# Reading a nanobody interface with a PepSY domain-containing protein

A phenylalanine on a helix of the target, a PepSY domain-containing protein from Capnocytophaga, lay against the CDR2 side chains of the starting nanobody. Every structure and binding outcome here was computed, and none came from an experiment.

Target sequence: MKHLLFTAFLLLGAFSNAQTKIIVPHPETGREMFYFNEEPYKDWELKYQYSRRSAKTGELLFIKTLAGSSGYVKIAEYDDSLQITEVSYHTSKEYAFVYNKEKLLEEVTSYFQTLPIGVWKEYNDKGEVTKENDMDKQYKMSIDCLMQIMKERYDIDLIKDPVSVLYTEKTRPIYIVTYSYGPYTSRWITIDVNTGETLFDKCLSGDDFYEYEEQIYRPK

Starting nanobody: QVQLQESGGGLVQPGGSLRLSCAASGRTVNPLYASWFRQAPGKEREFVATAFRYTNTPFYADSVQGRFTVSRDNAKNTVYLQMNSLKPEDTAVYYCAIALTSPGGGIKRYWGQGTQVTVSS

Predicted starting complex, target first:
């Protein structure tokens, strides 16, 4: 049986003038992120809570860390802003969402471990992008390419394995992959970003690490 | 902007143990690694141990191997130094440091104010 309610169709015209809600989707889940919202984390376990006022600046800092099944979130409150930092247990990727004092999204950043990745965005109070920086462009060889090299050559999974990844262009563009090789030593593997060739593969003690780190990351 | 707070120092007898803590706070802090250094009176600061954010096994100076254990709790932005079998030679001010990478590949280190460890009978 076909039943048409003309009253319902006539009301659709009135709804067509409603202002569109501002939506800024989460880069991975699509969840709305423009408005500060703790509801997604309400049933997560409180693992850590801290507050203090800086002796130098007088600024209040309140931090809580909530744990879920796939990761944890750090929610930080300052006098003039809030920040959500999402950390996955199953990836090396992190997202930071910075909110202004009106609790509107101001900035989104993302990282592979500590290395800036992805498109970083800044927003105005209408949810419009005002600045974009493609942080992937700074890496002449992509981190994805590095992942392939490390898996094929060394059977190292940069996401699953407990390794650290460093990047520098100070003397030449290199990636460094390091992890514990024994109780007091670490393996250091250096990959030339331009050629993909292994430049260095050695086990270092703690004292050797400090000297090696100074040579690579000097100058200030 | 980045603030480090060490705690856990004190006076202990030889053979005793102490646990140092270093809590990091500040806006948008994602350190690559955290380290412990120490400085005895009249001596240069020396490396003790380093814990990376994304590995589970740290590095140690040869002088503390087998006696000290560094660990990291990323959810709390806190690094620990468990010091066992303490010797008078371990007497020093212990400093926590974190390392941040910058665009272009440099490292910038931020230092705590230090905590005194004294090992004497």

Residues are numbered sequentially along each chain, without an antibody numbering scheme. Each candidate was compared with the parent sequence, meaning the best design up to that point.

## The loops around target Q113 and T114

The first candidate combined L32K in CDR1 with Y54L in CDR2. Binder L32 had packed against target T114 and L166, while Y54 touched target Q113 and hydrogen-bonded to E94 and the V163 backbone. The predicted effect on binding was strongly negative. No reliable pose emerged, so either the charge in a greasy spot or the loss of the tyrosine could have been responsible.

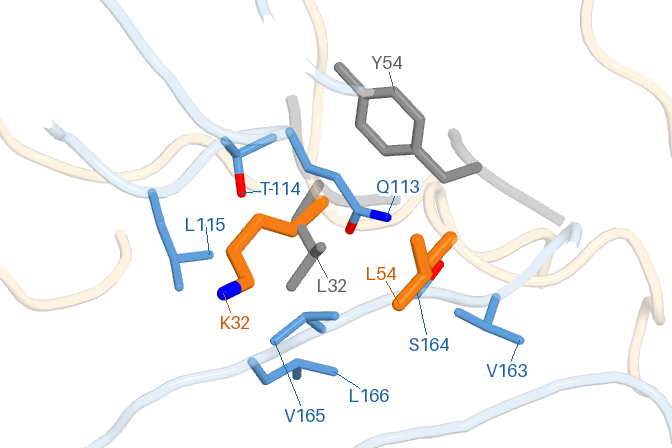
Y54L and L32K, overlaid on the earlier pose near target Q113, T114 and L166, with old side chains gray, new ones orange and target residues blue. Each close-up shows one of several predicted models, with close polar atoms joined by dashes; the description keeps to bonds found in a majority of the models.

Next came T57I, at a CDR2 threonine that rested on target S180 and hydrogen-bonded to it through both backbone and side chain. This binder was predicted to stick far worse than the parent sequence, and could not be placed with confidence. Isoleucine is also branched but has no hydroxyl, which suggested that the site needed a small polar group.

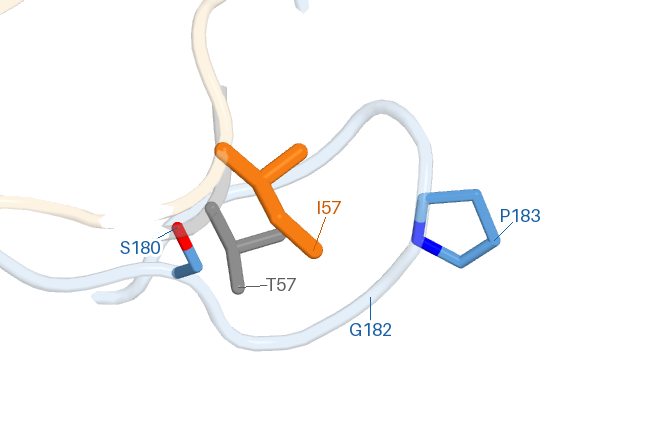
T57I beside target S180, G182 and P183.

T101Y and I107L both changed CDR3, where T101 had only grazed target T114 and I107 lay against target Y217. Were the binder to take on both, the expected result was improved binding. Y101 spread across target T114, L115 and P116 and hydrogen-bonded to the Y167 backbone, while L107 kept the Y217 contact. The ring probably filled space that threonine had left empty, though the pair was not separated. Both mutations entered the parent sequence.

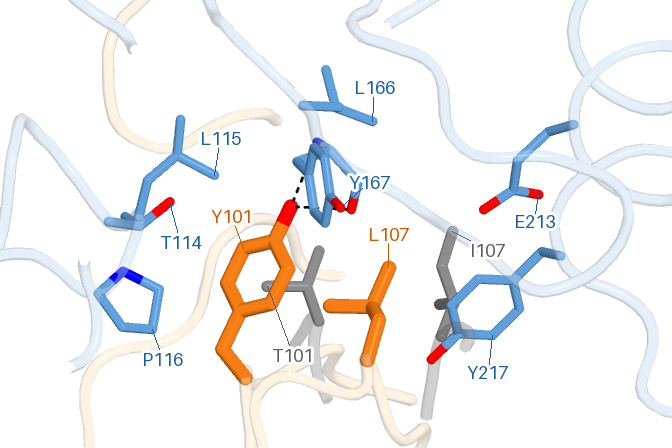
T101Y and I107L among target T114, L115, P116, Y167 and Y217.

F59E and P103G replaced a binder phenylalanine nestled against target S186 and F209, and a proline resting on target W120. Together they greatly weakened predicted binding, leaving no trustworthy pose. A carboxylate is a poor partner for an aromatic face and glycine loosens a loop, so either might have hurt.

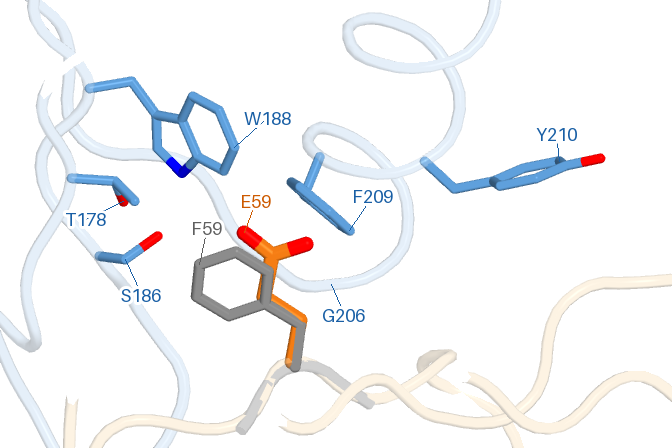
F59E overlaid on the earlier pose near target S186, W188 and F209.

The following candidate carried V29F and Y54R. Binder V29 had no lasting contact, while Y54 now packed against target Q113 and T114 and bonded to the Q113 backbone. The pair made the nanobody bind better in the model. F29 found no steady partner either, but R54 hydrogen-bonded to target Q113 and the backbone of L158, I159, D161 and V163. Arginine's guanidinium can donate to several carbonyls at once, making it the likelier contributor. Both mutations were kept.

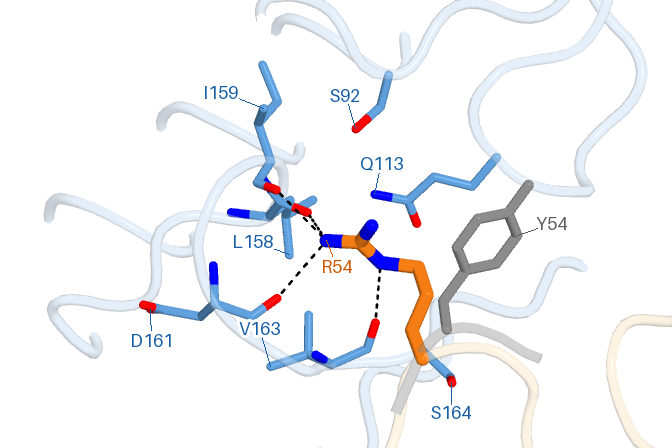
Y54R with target Q113, L158, I159, D161 and V163.

## The edges of the site, from target P162 to Y217

N56D and P103D introduced acids where binder N56 had leaned on target P162 and P103 had lightly brushed target W120, N133 and M135. Given these mutations, the model expected sharply diminished binding. It settled on no dependable pose; shedding water from either carboxylate beside nonpolar groups may have been costly.

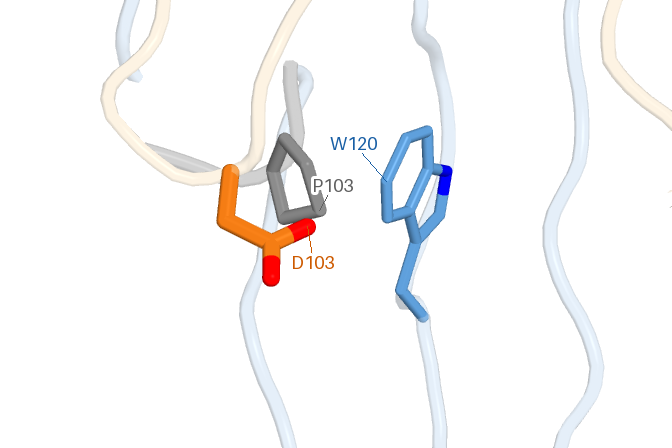
P103D next to target W120.

Y33R was paired with R54K. Binder Y33 had packed against and hydrogen-bonded to target E213 and Y217, and R54 held Q113 and the nearby loop backbone. The computed effect was severely negative, with no credible pose. Lysine keeps arginine's charge but lacks its broad array of donors, a possible cause, although arginine at 33 might also have fitted badly.

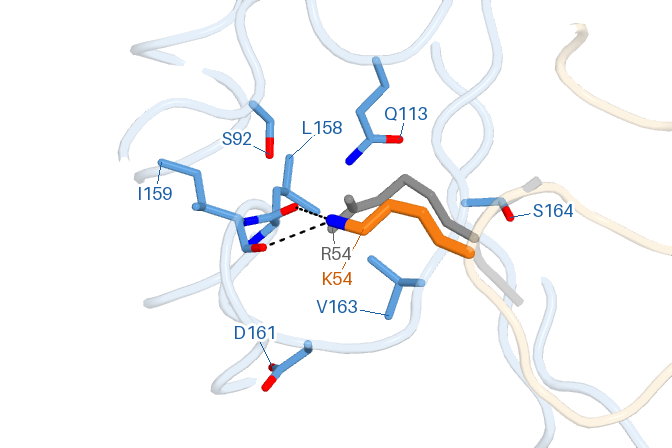
R54K with target Q113, L158, I159, D161 and V163.

P31A and R53G trimmed a binder proline that skimmed target T114 and an arginine that formed a salt bridge with target E94 and bonded to the Q113 backbone. The resulting binder was predicted to stick about as well as the parent sequence, which was retained. A31 still skimmed T114, and G53 hardly reached target S164. The salt bridge seemed dispensable, perhaps because water competed for it or new backbone hydrogen bonds nearby compensated.

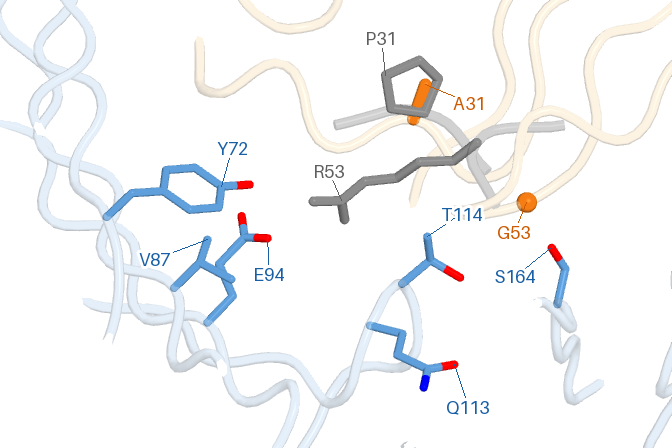
R53G and P31A near target E94, Q113, T114 and S164.

R27Q and L107Y altered the binder's salt bridge to target E107 and its packing against target Y217. Taking on both was expected to bring a large loss of binding. Without a reliable pose, the lost charge could not be distinguished from possible crowding by the larger ring.

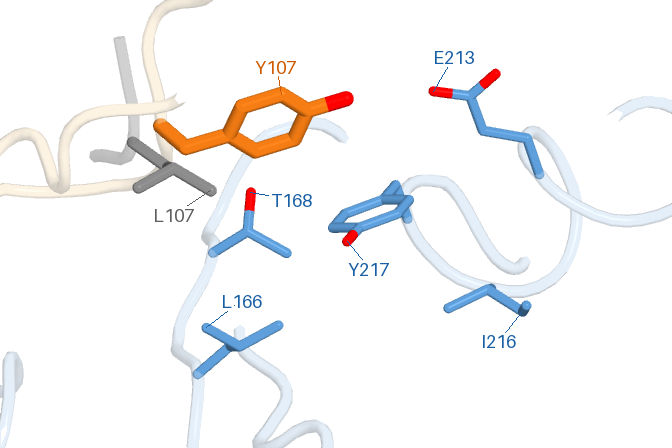
L107Y near target E213, I216 and Y217.

## Target L166, F209 and the framework side

L32R changed only the binder leucine lying against target T114 and L166. It weakened modelled binding substantially. The arginine scarcely met either residue, and neighboring Y33 lost its contacts with target E213 and Y217. Together with the earlier lysine, this suggested that a long, charged side chain suited the spot poorly.

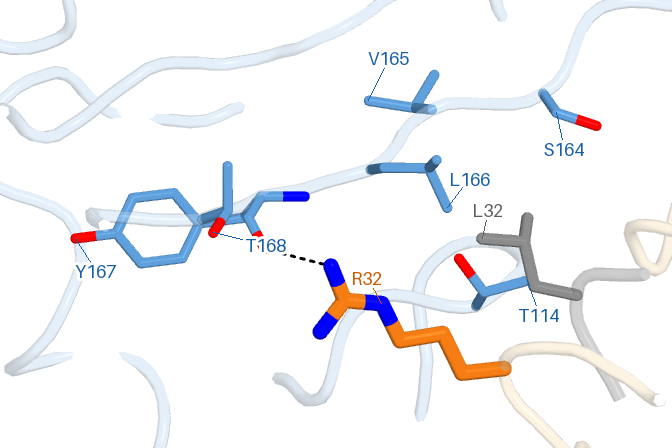
L32R beside target T114 and L166.

F52L came with R109M. Binder F52 had packed against target S164, T178 and F209, while R109 lay on target Y217 and formed salt bridges with E213 and E214. These mutations made predicted binding far worse. L52 kept only T178, and M109 held no stable contact. Lost aromatic packing and lost charge pairing were both plausible causes.

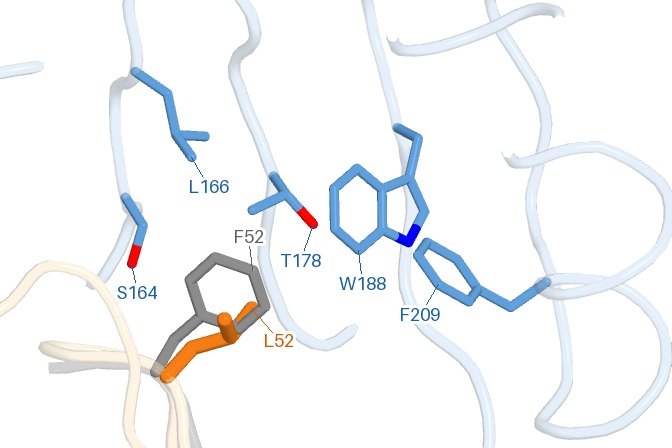
F52L among target S164, T178, W188 and F209.

F59T shrank the binder residue that sat against target S186 and F209. Given this mutation alone, the model expected greatly reduced binding and offered no secure pose. Threonine added no charge, so this result, alongside the earlier glutamate, pointed to a need for the large nonpolar ring.

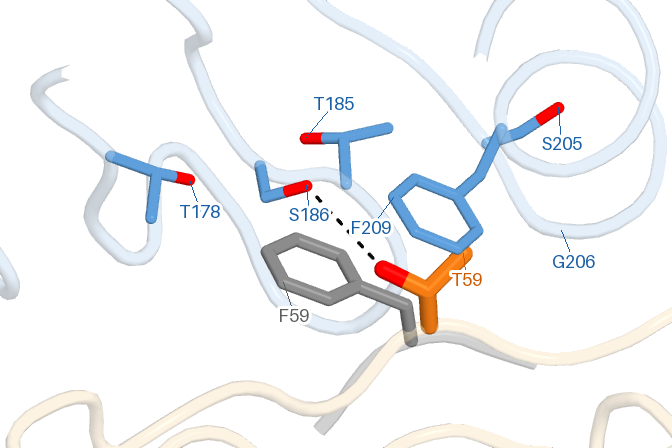
F59T near target S186 and F209.

G26A added a methyl group to a CDR1 glycine whose backbone hydrogen-bonded to target Y78. Its predicted effect was roughly neutral, and the parent sequence stayed. The bond survived, as might be expected of one that needed no side chain. Binder R27 lost its salt bridge to target E107 with no evident net cost.

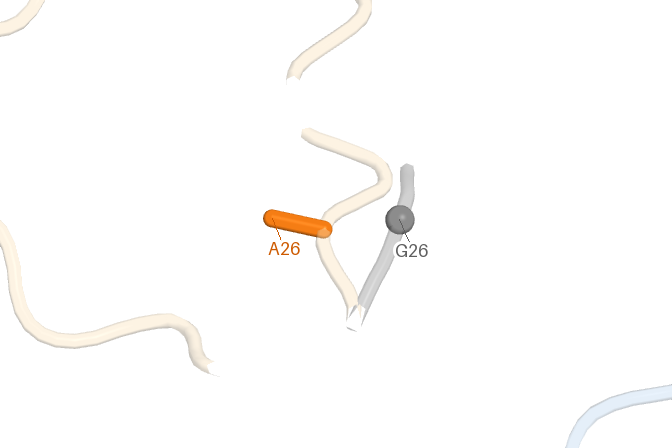
G26A, with no target residue near enough to be drawn.

## Between target P116 and Y217

Y33G removed the binder side chain that packed against and hydrogen-bonded to target E213 and Y217. This binder was predicted to stick better than the parent sequence, and replaced it. G33 made no persistent contact, but binder F29 and N30 now reached target Y111, and N30 also met E94. Less bulk or a freer backbone may have let CDR1 settle differently. In hindsight, losing the tyrosine's contacts was unlikely to explain the earlier setbacks by itself.

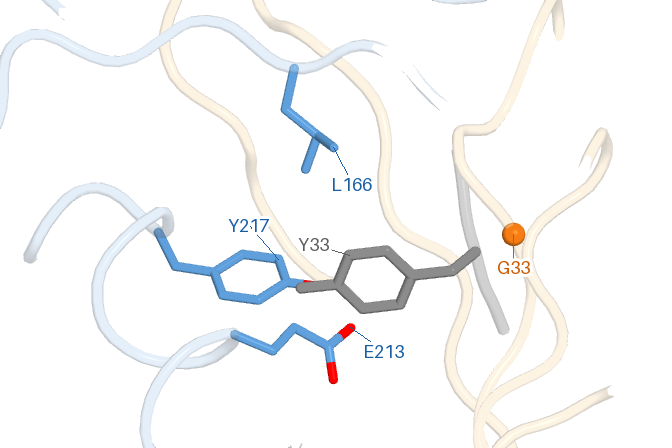
Y33G near target L166, E213 and Y217.

S102W and L107W enlarged two CDR3 residues. Binder S102 had just brushed target P116 and M135, while L107 packed against target I216 and Y217 and paired its backbone with that of R218. Were the binder to adopt both, the expected result was a loss of binding. W102 found no steady partner, W107 only grazed target L166, Y167 and Y217, and binder G104 lost its bond to R218. The bulky rings probably displaced the loop.

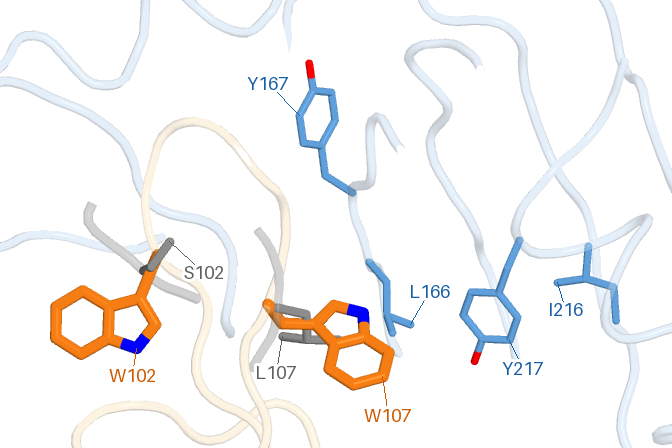
L107W and S102W near target L166, Y167, I216 and Y217.

R54S and Y101H changed the binder arginine bonded to target Q113 and the loop backbone, and the tyrosine covering target T114, L115 and P116. The pair markedly weakened computed binding. S54 lost all steady contact, whereas H101 kept the packing and the Y167 backbone bond and added bonds to T114. This made the missing arginine the stronger suspect, without clearing histidine.

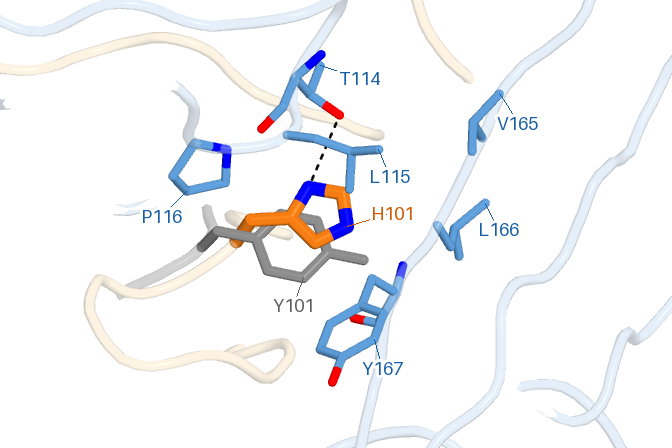
Y101H with target T114, L115, P116 and Y167.

Y101L replaced that same tyrosine, with its T114 to P116 packing and Y167 backbone bond, by a purely nonpolar side chain. It made the nanobody bind far worse in the model. L101 still touched target L115 and P116 but lost T114 and the hydrogen bond. Greasiness alone was apparently insufficient here.

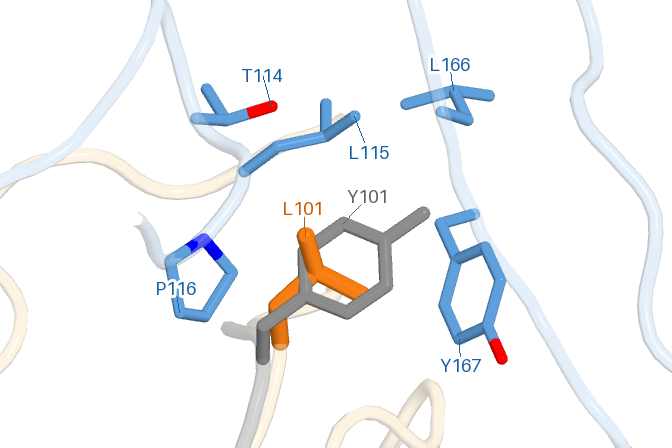
Y101L with target T114, L115, P116 and Y167.

## What the target asks of a binder

The best design carried V29F, Y33G, Y54R, T101Y and I107L. Its predicted binding was far better than that of the starting nanobody, and its interface was modelled with confidence. Binder F29, initially without a partner, now packed against target Q83, A96, V98 and Y111.

Final nanobody: QVQLQESGGGLVQPGGSLRLSCAASGRTFNPLGASWFRQAPGKEREFVATAFRRTNTPFYADSVQGRFTVSRDNAKNTVYLQMNSLKPEDTAVYYCAIALYSPGGGLKRYWGQGTQVTVSS

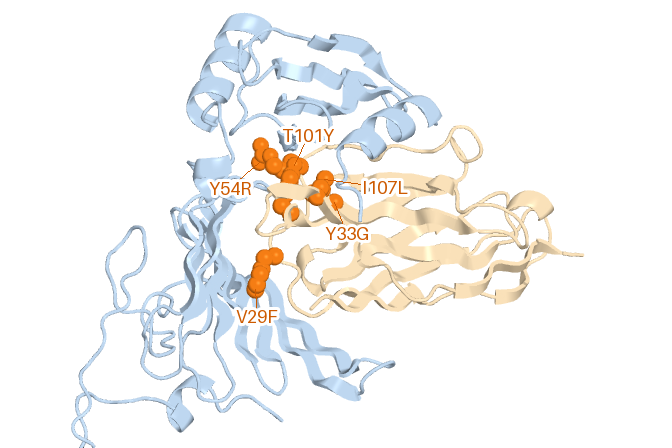
The whole final complex, with the target pale blue, the binder pale orange and side chains that differ from the start as orange spheres.

Single mutations gave the clearest guidance. The predictions favored phenylalanine at binder position 59 against target F209, leucine at 32 against L166, and hydroxyl-bearing threonine at 57 beside S180. They also favored tyrosine at 101, covering target T114 to P116 while bonding to the Y167 backbone, and glycine over tyrosine at 33.

On the less direct evidence of paired mutations, they favored arginine at binder position 54 for the target backbone from L158 to V163, leucine at 107 against I216 and Y217, and keeping F52, P103 and R109. Binder positions 26, 31 and 53 tolerated the changes tried. The predictions argued against positive charge at 32, nonpolar replacement at 57, losing the ring at 59 or 101 and, more tentatively, shortening R54, adding acids at 56 or 103, or putting a bulky aromatic at 107.